User: The target is a GAF domain-containing protein from Micrococcaceae: MGKAALTPVNQKRTRQHAVAALGASGKFLLTPEQAEAERLKSLRETNLLDSGPEEPFDRIVGATRKFFNVGAASLSLIDGDVQHFKSVVGPLRDETPRQIALCTATVERNTMLIINDTLTDDRFASNPLVVGDPHIRFYAGFPLHGPRGWNIGTLCIIDQKPRSFPPSEQQVLRILAAIAQSYIDIRT

The starting binder is an antibody Fv: VH: EVQLVQSGAEVKKPGESLKISCKGSGYTFTDSLIGWVRQMPGKGLEWMGIIFPDDSFTRYSPSFQGQVTISADKSISTAYLQWSSLKASDTAMYYCARIPVTGNTISPDIWGQGTMVTVSS VL: DIQMTQSPSTLSASVGDRVTITCRASQSVGNLLAWYQQRPGKAPKLLIYKASSLESGVPSRFSGSGSGTEFTLTISSLQPDDFATYYCQHLPTVDFTATFGQGTKVEIK

Computed backbone of the complex, before any changes:
Amino acid sequence: MGKAALTPVNQKRTRQHAVAALGASGKFLLTPEQAEAERLKSLRETNLLDSGPEEPFDRIVGATRKFFNVGAASLSLIDGDVQHFKSVVGPLRDETPRQIALCTATVERNTMLIINDTLTDDRFASNPLVVGDPHIRFYAGFPLHGPRGWNIGTLCIIDQKPRSFPPSEQQVLRILAAIAQSYIDIRT
Amino acid sequence: EVQLVQSGAEVKKPGESLKISCKGSGYTFTDSLIGWVRQMPGKGLEWMGIIFPDDSFTRYSPSFQGQVTISADKSISTAYLQWSSLKASDTAMYYCARIPVTGNTISPDIWGQGTMVTVSS
Amino acid sequence: DIQMTQSPSTLSASVGDRVTITCRASQSVGNLLAWYQQRPGKAPKLLIYKASSLESGVPSRFSGSGSGTEFTLTISSLQPDDFATYYCQHLPTVDFTATFGQGTKVEIK
């Protein structure tokens, strides 16, 4: 990921905790605590946590894993202290502490996160999910948002082997995320 | 100004080869997909396939797989549609279209003017 | 694969009329639905993307609505330039295929 400054909503918004208070609207109106409260409100308004399995999301996640031929794919939701899976295909636990979930890094951004090899990335090389089960080596995730543009989760792919992720595959993930996002958008 | 400019109309005989072109300008050619669309005389629009010019990643609709070749030369911002052996049933208007993928928005937004291909004995 | 069915196939209308065209998908496409206008002898032109978002430079008399499987294009007051064929299209499927509706021809009454 390249060097970044404050920019419009779609790209290059790289932020510390105070900068995360900008939200999807780009306004400096909220403390980190207020921003997190608004993000959680956005997540709950989608009703994704309480609705159980839903065929459209299962179809997208299944197609995602199949297209990329990776060990796992998921649509994850980052709630308070826990990552939940709205849908998952592959050998992943039902719940993951937010602080160790790789998708947490993705929801803190407005751009795709790509890690070709976790062991070569200082942010993740010591992560419990990398050094221990399930031994994640490759990750790519795209942020998904709820009402008012707050990031609530991700569409992601994970593998136990390092993997390149060329521009064409990045476009595929964006397309799949757009499909997932469209189903989220029509609920609210 | 964003434009896709296609090569001129073609009149061919069955069995001949043909390669038509679509040149993009006014945008970064390698940042978007290019799609090809057929419109047979008096008929609707049919999706043929796509290419990502940056690495030549291609996908064809099932009915066109093996019938045409989609390619690109990114050094001259040009995509191509090619037949090795034309049939009379290939007579149609052919369009190229740009498909930007920005954030999570995807729509063919800019279309070429079309290339009429006529295949007759 | 997803089938897109437009109705009606042809409609006759006068300048000033409110025109409504319906597009039905065989399975949900969320809001990833676009509308195109094709005048005789011309390339298609994007009008509406994401079901209801108006493309830049398109007159505000055009609007789109709907989600899931049922979508509507509305022309609030038909103008002479609006006599054309209109297509809906879902994009994308996971196979990178896109499907157009069969088209709706809007003719002068």
């Amino acid at each position: 990921m390249g060097k970044a400054a404050l920019t419009p909503v779609n790209q290059k918004r790289t932020r510390q905790h105070a900068v995360a208070a900008l939200g999807a609207s780009g306004k400096f109106l909220l403390t980190p605590e207020q921003a997190e409260a608004e993000r959680l409100k956005s997540l709950r308004e989608t009703n994704l946590l309480d609705s159980g399995p839903e065929e459209p999301f299962d179809r997208i996640v299944g197609a995602t894993r199949k297209f990329f031929n990776v060990g796992a794919a998921s649509l994850s939701l980052i709630d308070g202290d826990v990552q939940h899976f709205k849908s998952v295909v592959g050998p992943l636990r039902d719940e993951t502490p937010r602080q160790i979930a790789l998708c947490t890094a993705t929801v803190e951004r407005n751009t795709m996160l790509i890690i070709n090899d976790t062991l070569t990335d200082d942010r993740f090389a010591s992560n419990p999910l990398v050094v221990g089960d399930p031994h994640i080596r490759f990750y790519a995730g795209f942020p998904l948002h709820g009402p008012r543009g707050w990031n609530i989760g991700t569409l992601c792919i994970i593998d136990q082997k390092p993997r390149s992720f060329p521009p064409s595959e990045q476009q595929v993930l964006r397309i799949l995320a757009a499909i997932a996002q469209s189903y989220i958008d029509i609920r609210t | 100004e964003v434009q896709l400019v296609q090569s001129g109309a073609e009149v061919k005989k069955p069995g001949e080869s043909l390669k038509i072109s679509c040149k993009g300008s006014g945008y970064t050619f390698t940042d978007s997909l290019i799609g090809w669309v057929r419109q047979m005389p008096g008929k609707g629009l049919e999706w043929m396939g796509i290419i990502f010019p940056d690495d030549s990643f291609t996908r064809y609709s099932p009915s066109f797989q093996g019938q045409v070749t989609i390619s690109a030369d990114k050094s001259i911002s040009t995509a191509y549609l090619q037949w090795s052996s034309l049939k009379a049933s290939d007579t149609a208007m052919y369009y190229c279209a740009r498909i930007p993928v920005t954030g999570n928005t995807i729509s063919p937004d800019i279309w070429g003017q079309g290339t009429m291909v006529t295949v007759s004995s | 694969d997803i089938q897109m069915t437009q109705s009606p196939s042809t409609l006759s209308a006068s300048v000033g009329d409110r025109v409504t065209i319906t597009c039905r998908a065989s399975q949900s496409v969320g809001n990833l639905l676009a509308w195109y206008q094709q005048r005789p002898g011309k390339a298609p032109k994007l009008l509406i993307y994401k079901a209801s978002s108006l493309e830049s430079g398109v007159p505000s008399r055009f609007s789109g609505s709907g989600s899931g499987t049922e979508f509507t294009l509305t022309i609030s007051s038909l103008q002479p330039d609006d006599f054309a064929t209109y297509y809906c299209q879902h994009l994308p499927t996971v196979d990178f295929t896109a499907t157009f509706g069969q088209g709706t021809k809007v003719e002068i009454k």

Where do they meet?

Model: On a largely helical surface of the target. All structures and binding outcomes here are computed, and none is measured. Numbering is sequential along each chain.

VH Phe52, Asp55 and Phe57 in CDR-H2 gather around target Ser168. CDR-H3 and CDR-L3 cover a hydrophobic patch that includes target Phe67, Val172, Ile175 and Leu176, while CDR-L1 meets target Ile179, Ser182 and Tyr183. Each step is compared with the parent sequence, the best design so far.

User: What does VL G30L do to the strength of the complex?

Model: It is predicted to weaken it. VL Gly30 in CDR-L1 only brushes target Ser182, Tyr183 and Ile186, and with leucine the binder has no reliable placement. There may be too little room for a side chain, or the loop may need glycine's backbone freedom.

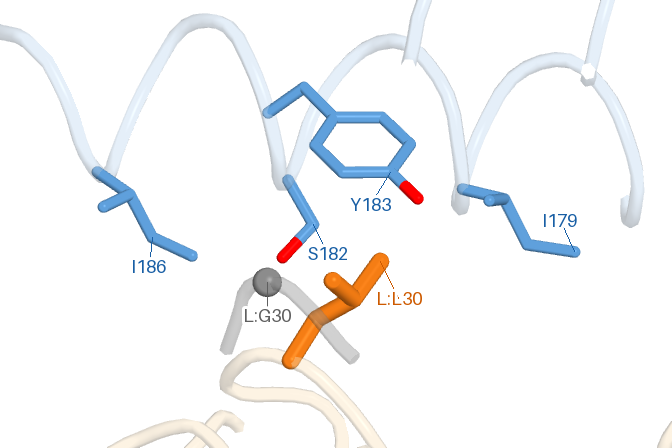
VL G30L near target Ile179, Ser182, Tyr183 and Ile186, with the old side chain gray, the new one orange and target residues blue. Here and below, any dashes link polar atoms that lie close in one sampled model; the text follows the consensus of the predictions, so the two can differ.

User: Does VL G30H improve recognition of the target?

Model: No, predicted recognition worsens. Glycine's light contacts again give way to an uncertain pose. Histidine is more polar than leucine but also bulky, suggesting that the trouble is size or the loss of glycine itself.

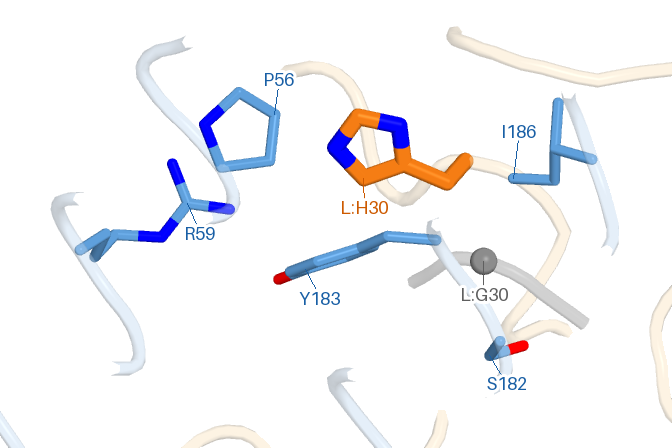
VL G30H with target Pro56, Arg59, Ser182, Tyr183 and Ile186.

User: Is the binder any weaker or stronger with VL N31D?

Model: Weaker, as modelled. VL Asn31 rests against target Ser182, whereas the aspartate variant has no dependable pose. The shapes are similar, so the likely cost is adding negative charge or losing the amide's hydrogen-bond donor.

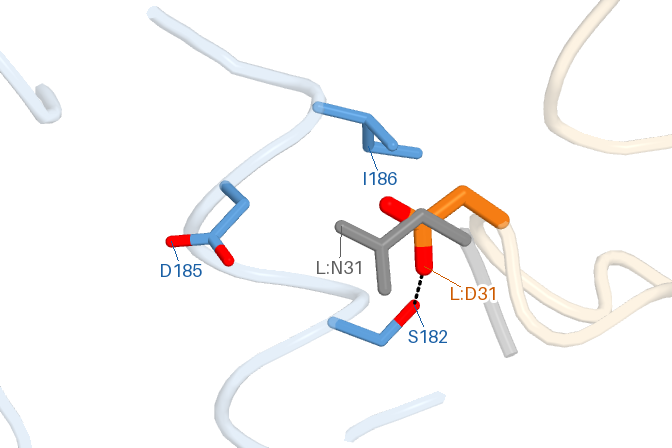
VL N31D with target Ser182, Asp185 and Ile186.

User: How does VH I106V affect the complex?

Model: It is expected to weaken it. VH Ile106 in CDR-H3 lies against target Ile175, and valine leaves the binding arrangement unclear. Being one carbon shorter, it may not reach the hydrophobic surface as well.

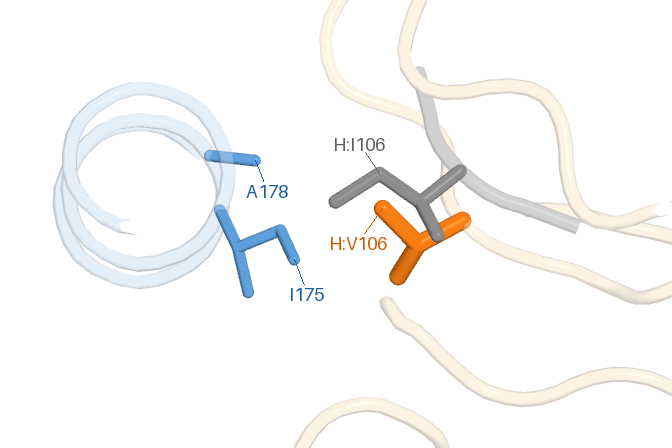
VH I106V with target Ile175 and Ala178.

User: Does VH V101L confer better recognition?

Model: No, computed recognition declines. VH Val101, also in CDR-H3, fits against target Gln171 and Ile175, but the leucine variant cannot be placed with confidence. Leucine is longer and branches farther out, so shape probably matters as well as hydrophobicity.

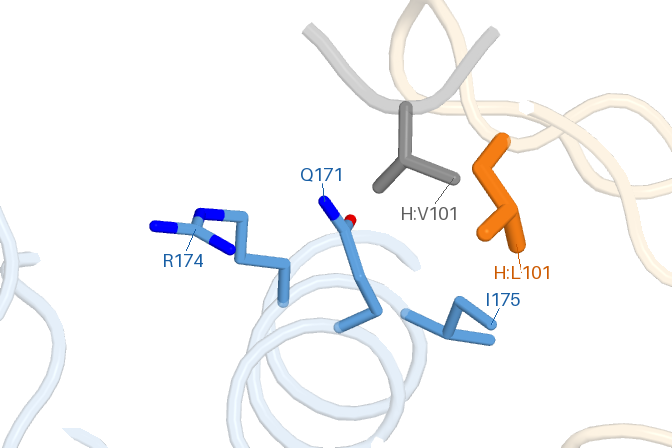
VH V101L with target Gln171, Arg174 and Ile175.

User: Can you tell me whether VH I106P makes a weaker or a stronger binder?

Model: A weaker one, by prediction. Isoleucine's contact with target Ile175 has no clear replacement, since the pose becomes uncertain. Proline, like valine, has less reach, and it may also distort the loop.

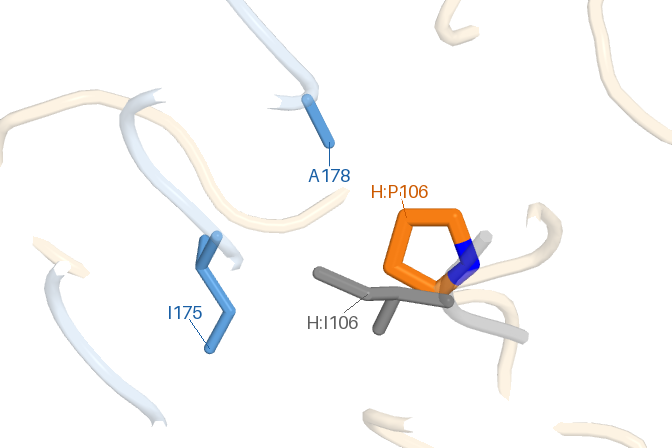
VH I106P with target Ile175 and Ala178.

User: What does VL P92L do to the strength of the complex?

Model: It is predicted to strengthen it, and the change enters the parent sequence. VL Pro92 in CDR-L3 grazes target Ile179, while leucine grazes both Ile175 and Ile179. These contacts are light, so the gain could reflect extra hydrophobic coverage, release of proline's backbone constraint, or both.

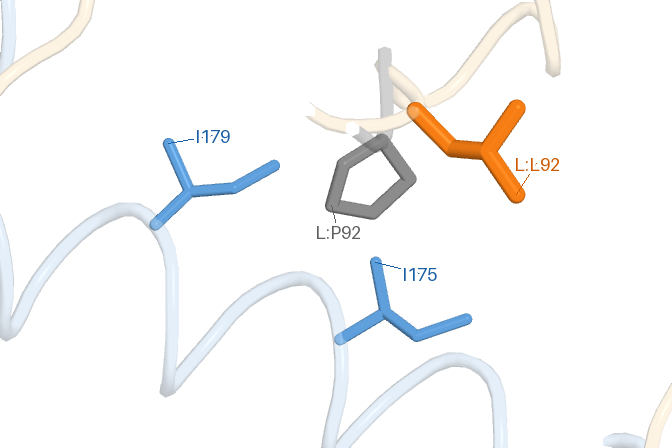
VL P92L with target Ile175 and Ile179.

User: Does VH D55S improve recognition?

Model: No, predicted recognition is far worse. VH Asp55 hydrogen-bonds to target Ser168, and the serine variant lacks a trustworthy pose. Serine can form hydrogen bonds too, but its short, neutral side chain probably cannot stand in for the carboxylate.

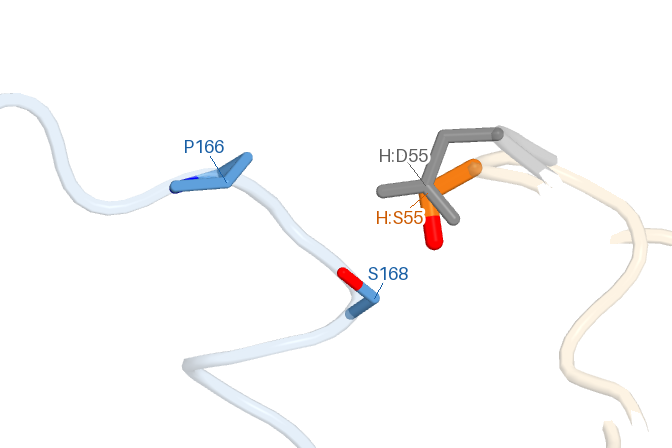
VH D55S laid onto the parent's pose, with target Pro166 and Ser168.

User: Does VL L92N leave the binder weaker or stronger?

Model: Much weaker, as computed. The light touch of VL Leu92 on target Ile175 and Ile179 gives way to an unresolved interface. Asparagine is close to leucine in size, so its polar amide seems ill suited to these hydrophobic neighbours. Merely removing the original proline appears insufficient.

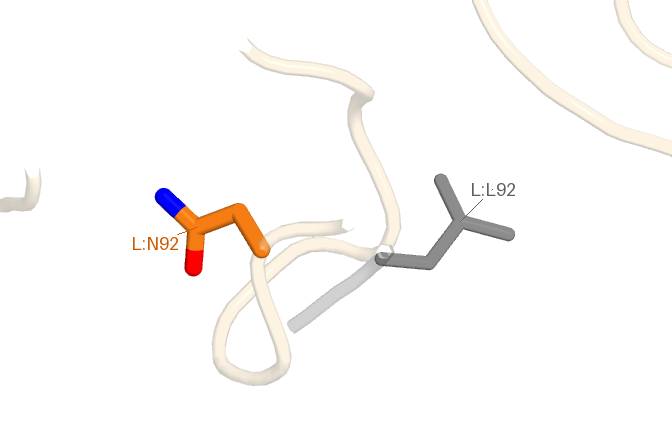
VL L92N laid onto the parent's pose, with no target residue close enough to draw.

User: With VL Leu92 in place, what does VL G30L do to the complex?

Model: It greatly weakens the modelled complex. Glycine still skims target Ser182, Tyr183 and Ile186, and leucine again leaves the pose in doubt. The CDR-L3 change does not seem to relax the need for glycine.

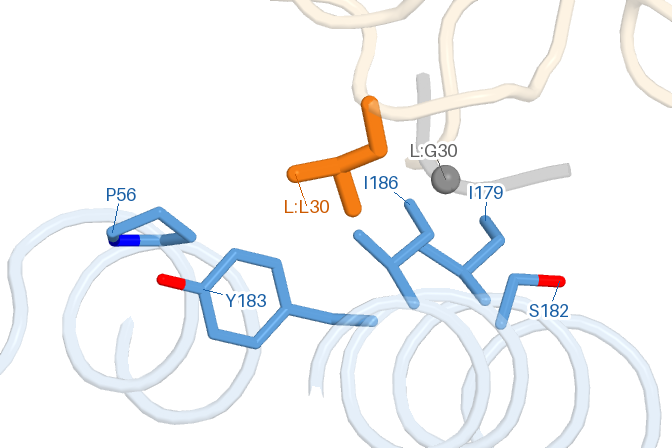
VL G30L with target Pro56, Ile179, Ser182, Tyr183 and Ile186.

User: Does VL V94A confer improved recognition?

Model: No, predicted recognition is about the same. VL Val94 in CDR-L3 contacts target Ala63 and Leu176. Alanine meets target Phe67 instead, and VL Ser28 gains a backbone hydrogen bond to target Arg59. The gains may offset the losses, and the parent sequence keeps valine.

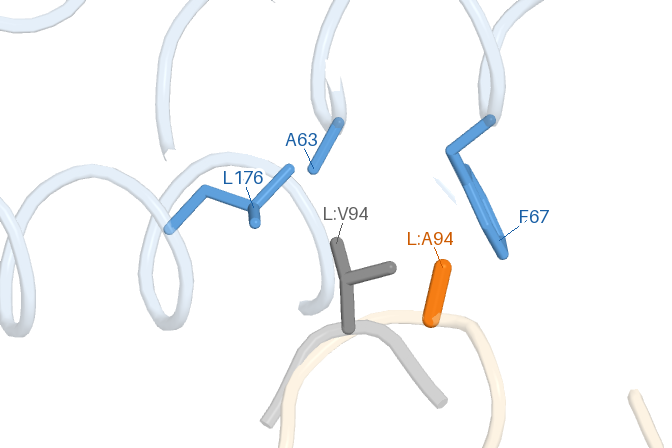
VL V94A with target Ala63, Phe67 and Leu176.

User: Would VL S28Y make this a weaker binder, or a stronger one?

Model: A far weaker one is predicted. VL Ser28 makes a backbone hydrogen bond to target Tyr183, and with tyrosine no convincing pose emerges. Even a backbone bond depends on loop position, which a large ring could disturb.

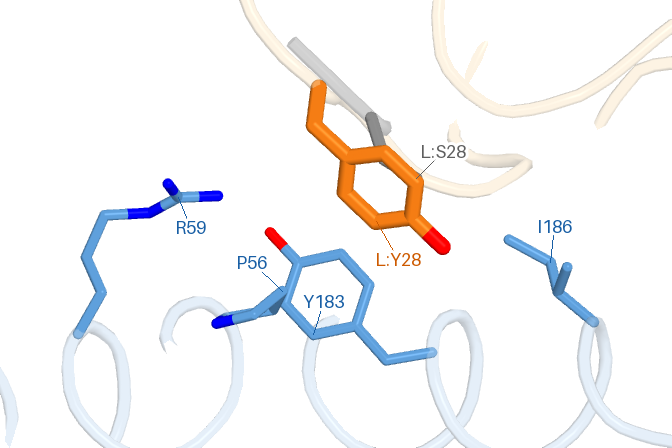
VL S28Y with target Pro56, Arg59, Tyr183 and Ile186.

User: How does VL V29I affect binding strength?

Model: It lowers the expected strength. VL Val29 has only glancing contact with target Ser182 and Tyr183, yet isoleucine makes the placement unreliable. Those contacts explain little, though the extra carbon might alter how CDR-L1 folds.

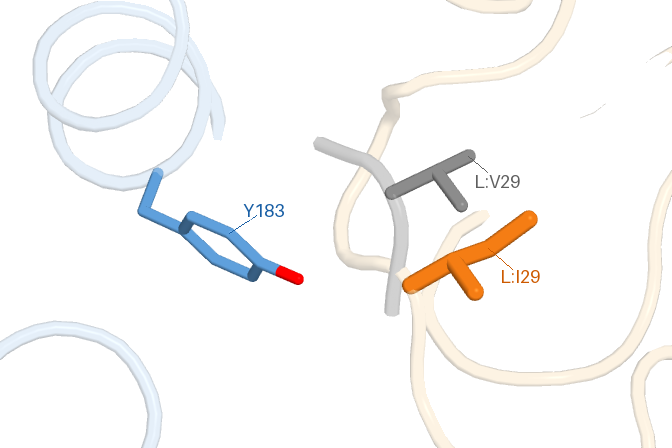
VL V29I with target Tyr183.

User: Does VH F57Y improve recognition?

Model: No, modelled recognition worsens. VH Phe57 sits against target Phe67, Ser168 and Val172, while tyrosine retains only Phe67. The added hydroxyl may shift the ring into a less favorable position.

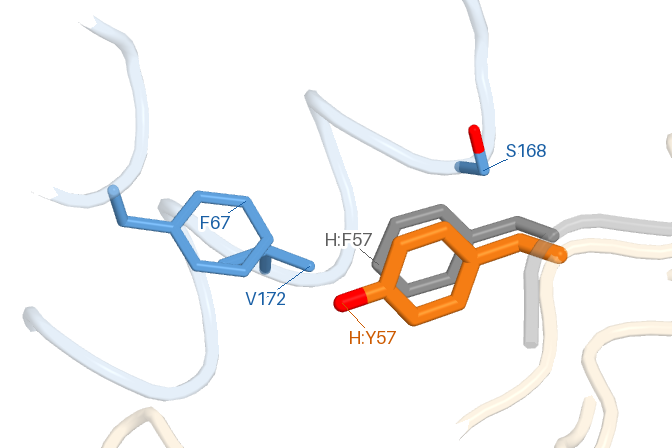
VH F57Y with target Phe67, Ser168 and Val172.

User: Is the binder weaker or stronger with VH F57R?

Model: Far stronger, by prediction, and the change joins the parent sequence. Of phenylalanine's partners, arginine also keeps only target Phe67, but its surroundings rearrange. VH Phe52 trades target Pro167 and Ser168 for Val172 and Ile175, and VH Thr30 in CDR-H1 gains a backbone hydrogen bond to target Gln171.

Because tyrosine loses the same contacts without these gains, the rearrangement is the likelier source of the benefit. A flexible arginine may let VH Phe52 settle onto the hydrophobic patch.

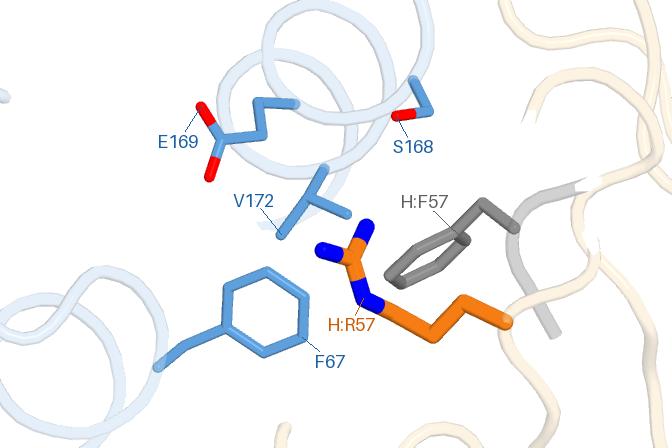
VH F57R with target Phe67, Ser168, Glu169 and Val172.

User: What does VH G103D do to the strength of the complex?

Model: It is predicted to strengthen it, and the change is kept. Neither glycine nor aspartate at this CDR-H3 position touches the target consistently. Elsewhere, VH Val101 gains contact with target Arg174, VH Ile106 reaches target Ala178, and VL Asn31 hydrogen-bonds to target Asp185. The effect looks indirect, perhaps through a steadier loop.

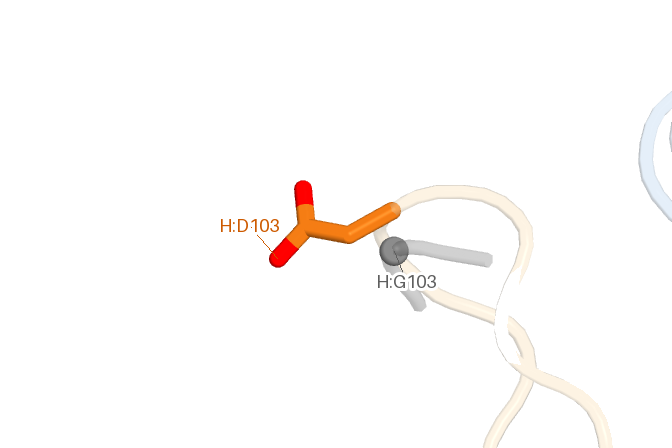
VH G103D, with no target residue close enough to draw.

User: Which design comes out best overall?

Model: The one carrying VH F57R + VH G103D + VL P92L. It is predicted to bind far better than the start, with a confidently modelled interface.

Its sequence is: VH: EVQLVQSGAEVKKPGESLKISCKGSGYTFTDSLIGWVRQMPGKGLEWMGIIFPDDSRTRYSPSFQGQVTISADKSISTAYLQWSSLKASDTAMYYCARIPVTDNTISPDIWGQGTMVTVSS VL: DIQMTQSPSTLSASVGDRVTITCRASQSVGNLLAWYQQRPGKAPKLLIYKASSLESGVPSRFSGSGSGTEFTLTISSLQPDDFATYYCQHLLTVDFTATFGQGTKVEIK

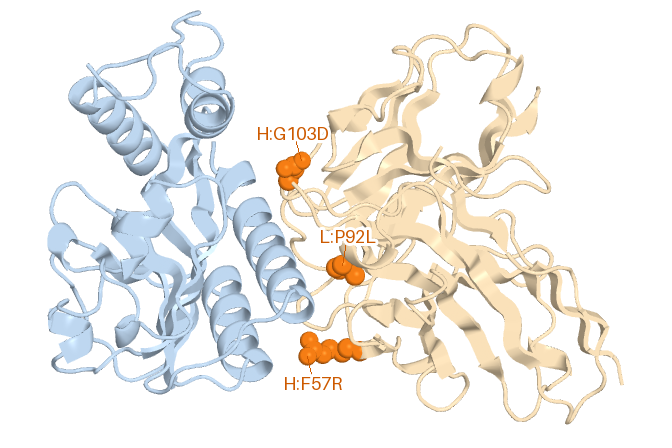
The whole final complex, with the target pale blue, the binder pale orange and side chains that differ from the start as orange spheres.

User: What does this target want from a binder?

Model: The predictions favor a closely fitted hydrophobic centre. VH Phe52, Val101 and Ile106 and VL Phe96 converge on target Ile175, while VL Leu32 covers target Ile179, with nonpolar VL Leu92 nearby. VL Val94 meets target Ile60, Ala63 and Leu176, although alanine does about as well in the parent where it is tried.

Around that centre, they favor hydrogen bonds from VH Asp55 to target Ser168 and from VL Asn31 to target Asp185, plus backbone bonds linking VH Thr30 to target Gln171 and VL Ser28 to target Tyr183. Arginine at VH 57, beside target Phe67, and aspartate at VH 103 are preferred, apparently for the contacts they let other residues make.

They disfavor added bulk at VL 28 to 30, aspartate at VL 31 and asparagine at VL 92. In VH, the things to avoid are serine at 55, tyrosine at 57, the longer leucine at 101, and valine or proline at 106. Even conservative swaps can cost predicted affinity on this surface.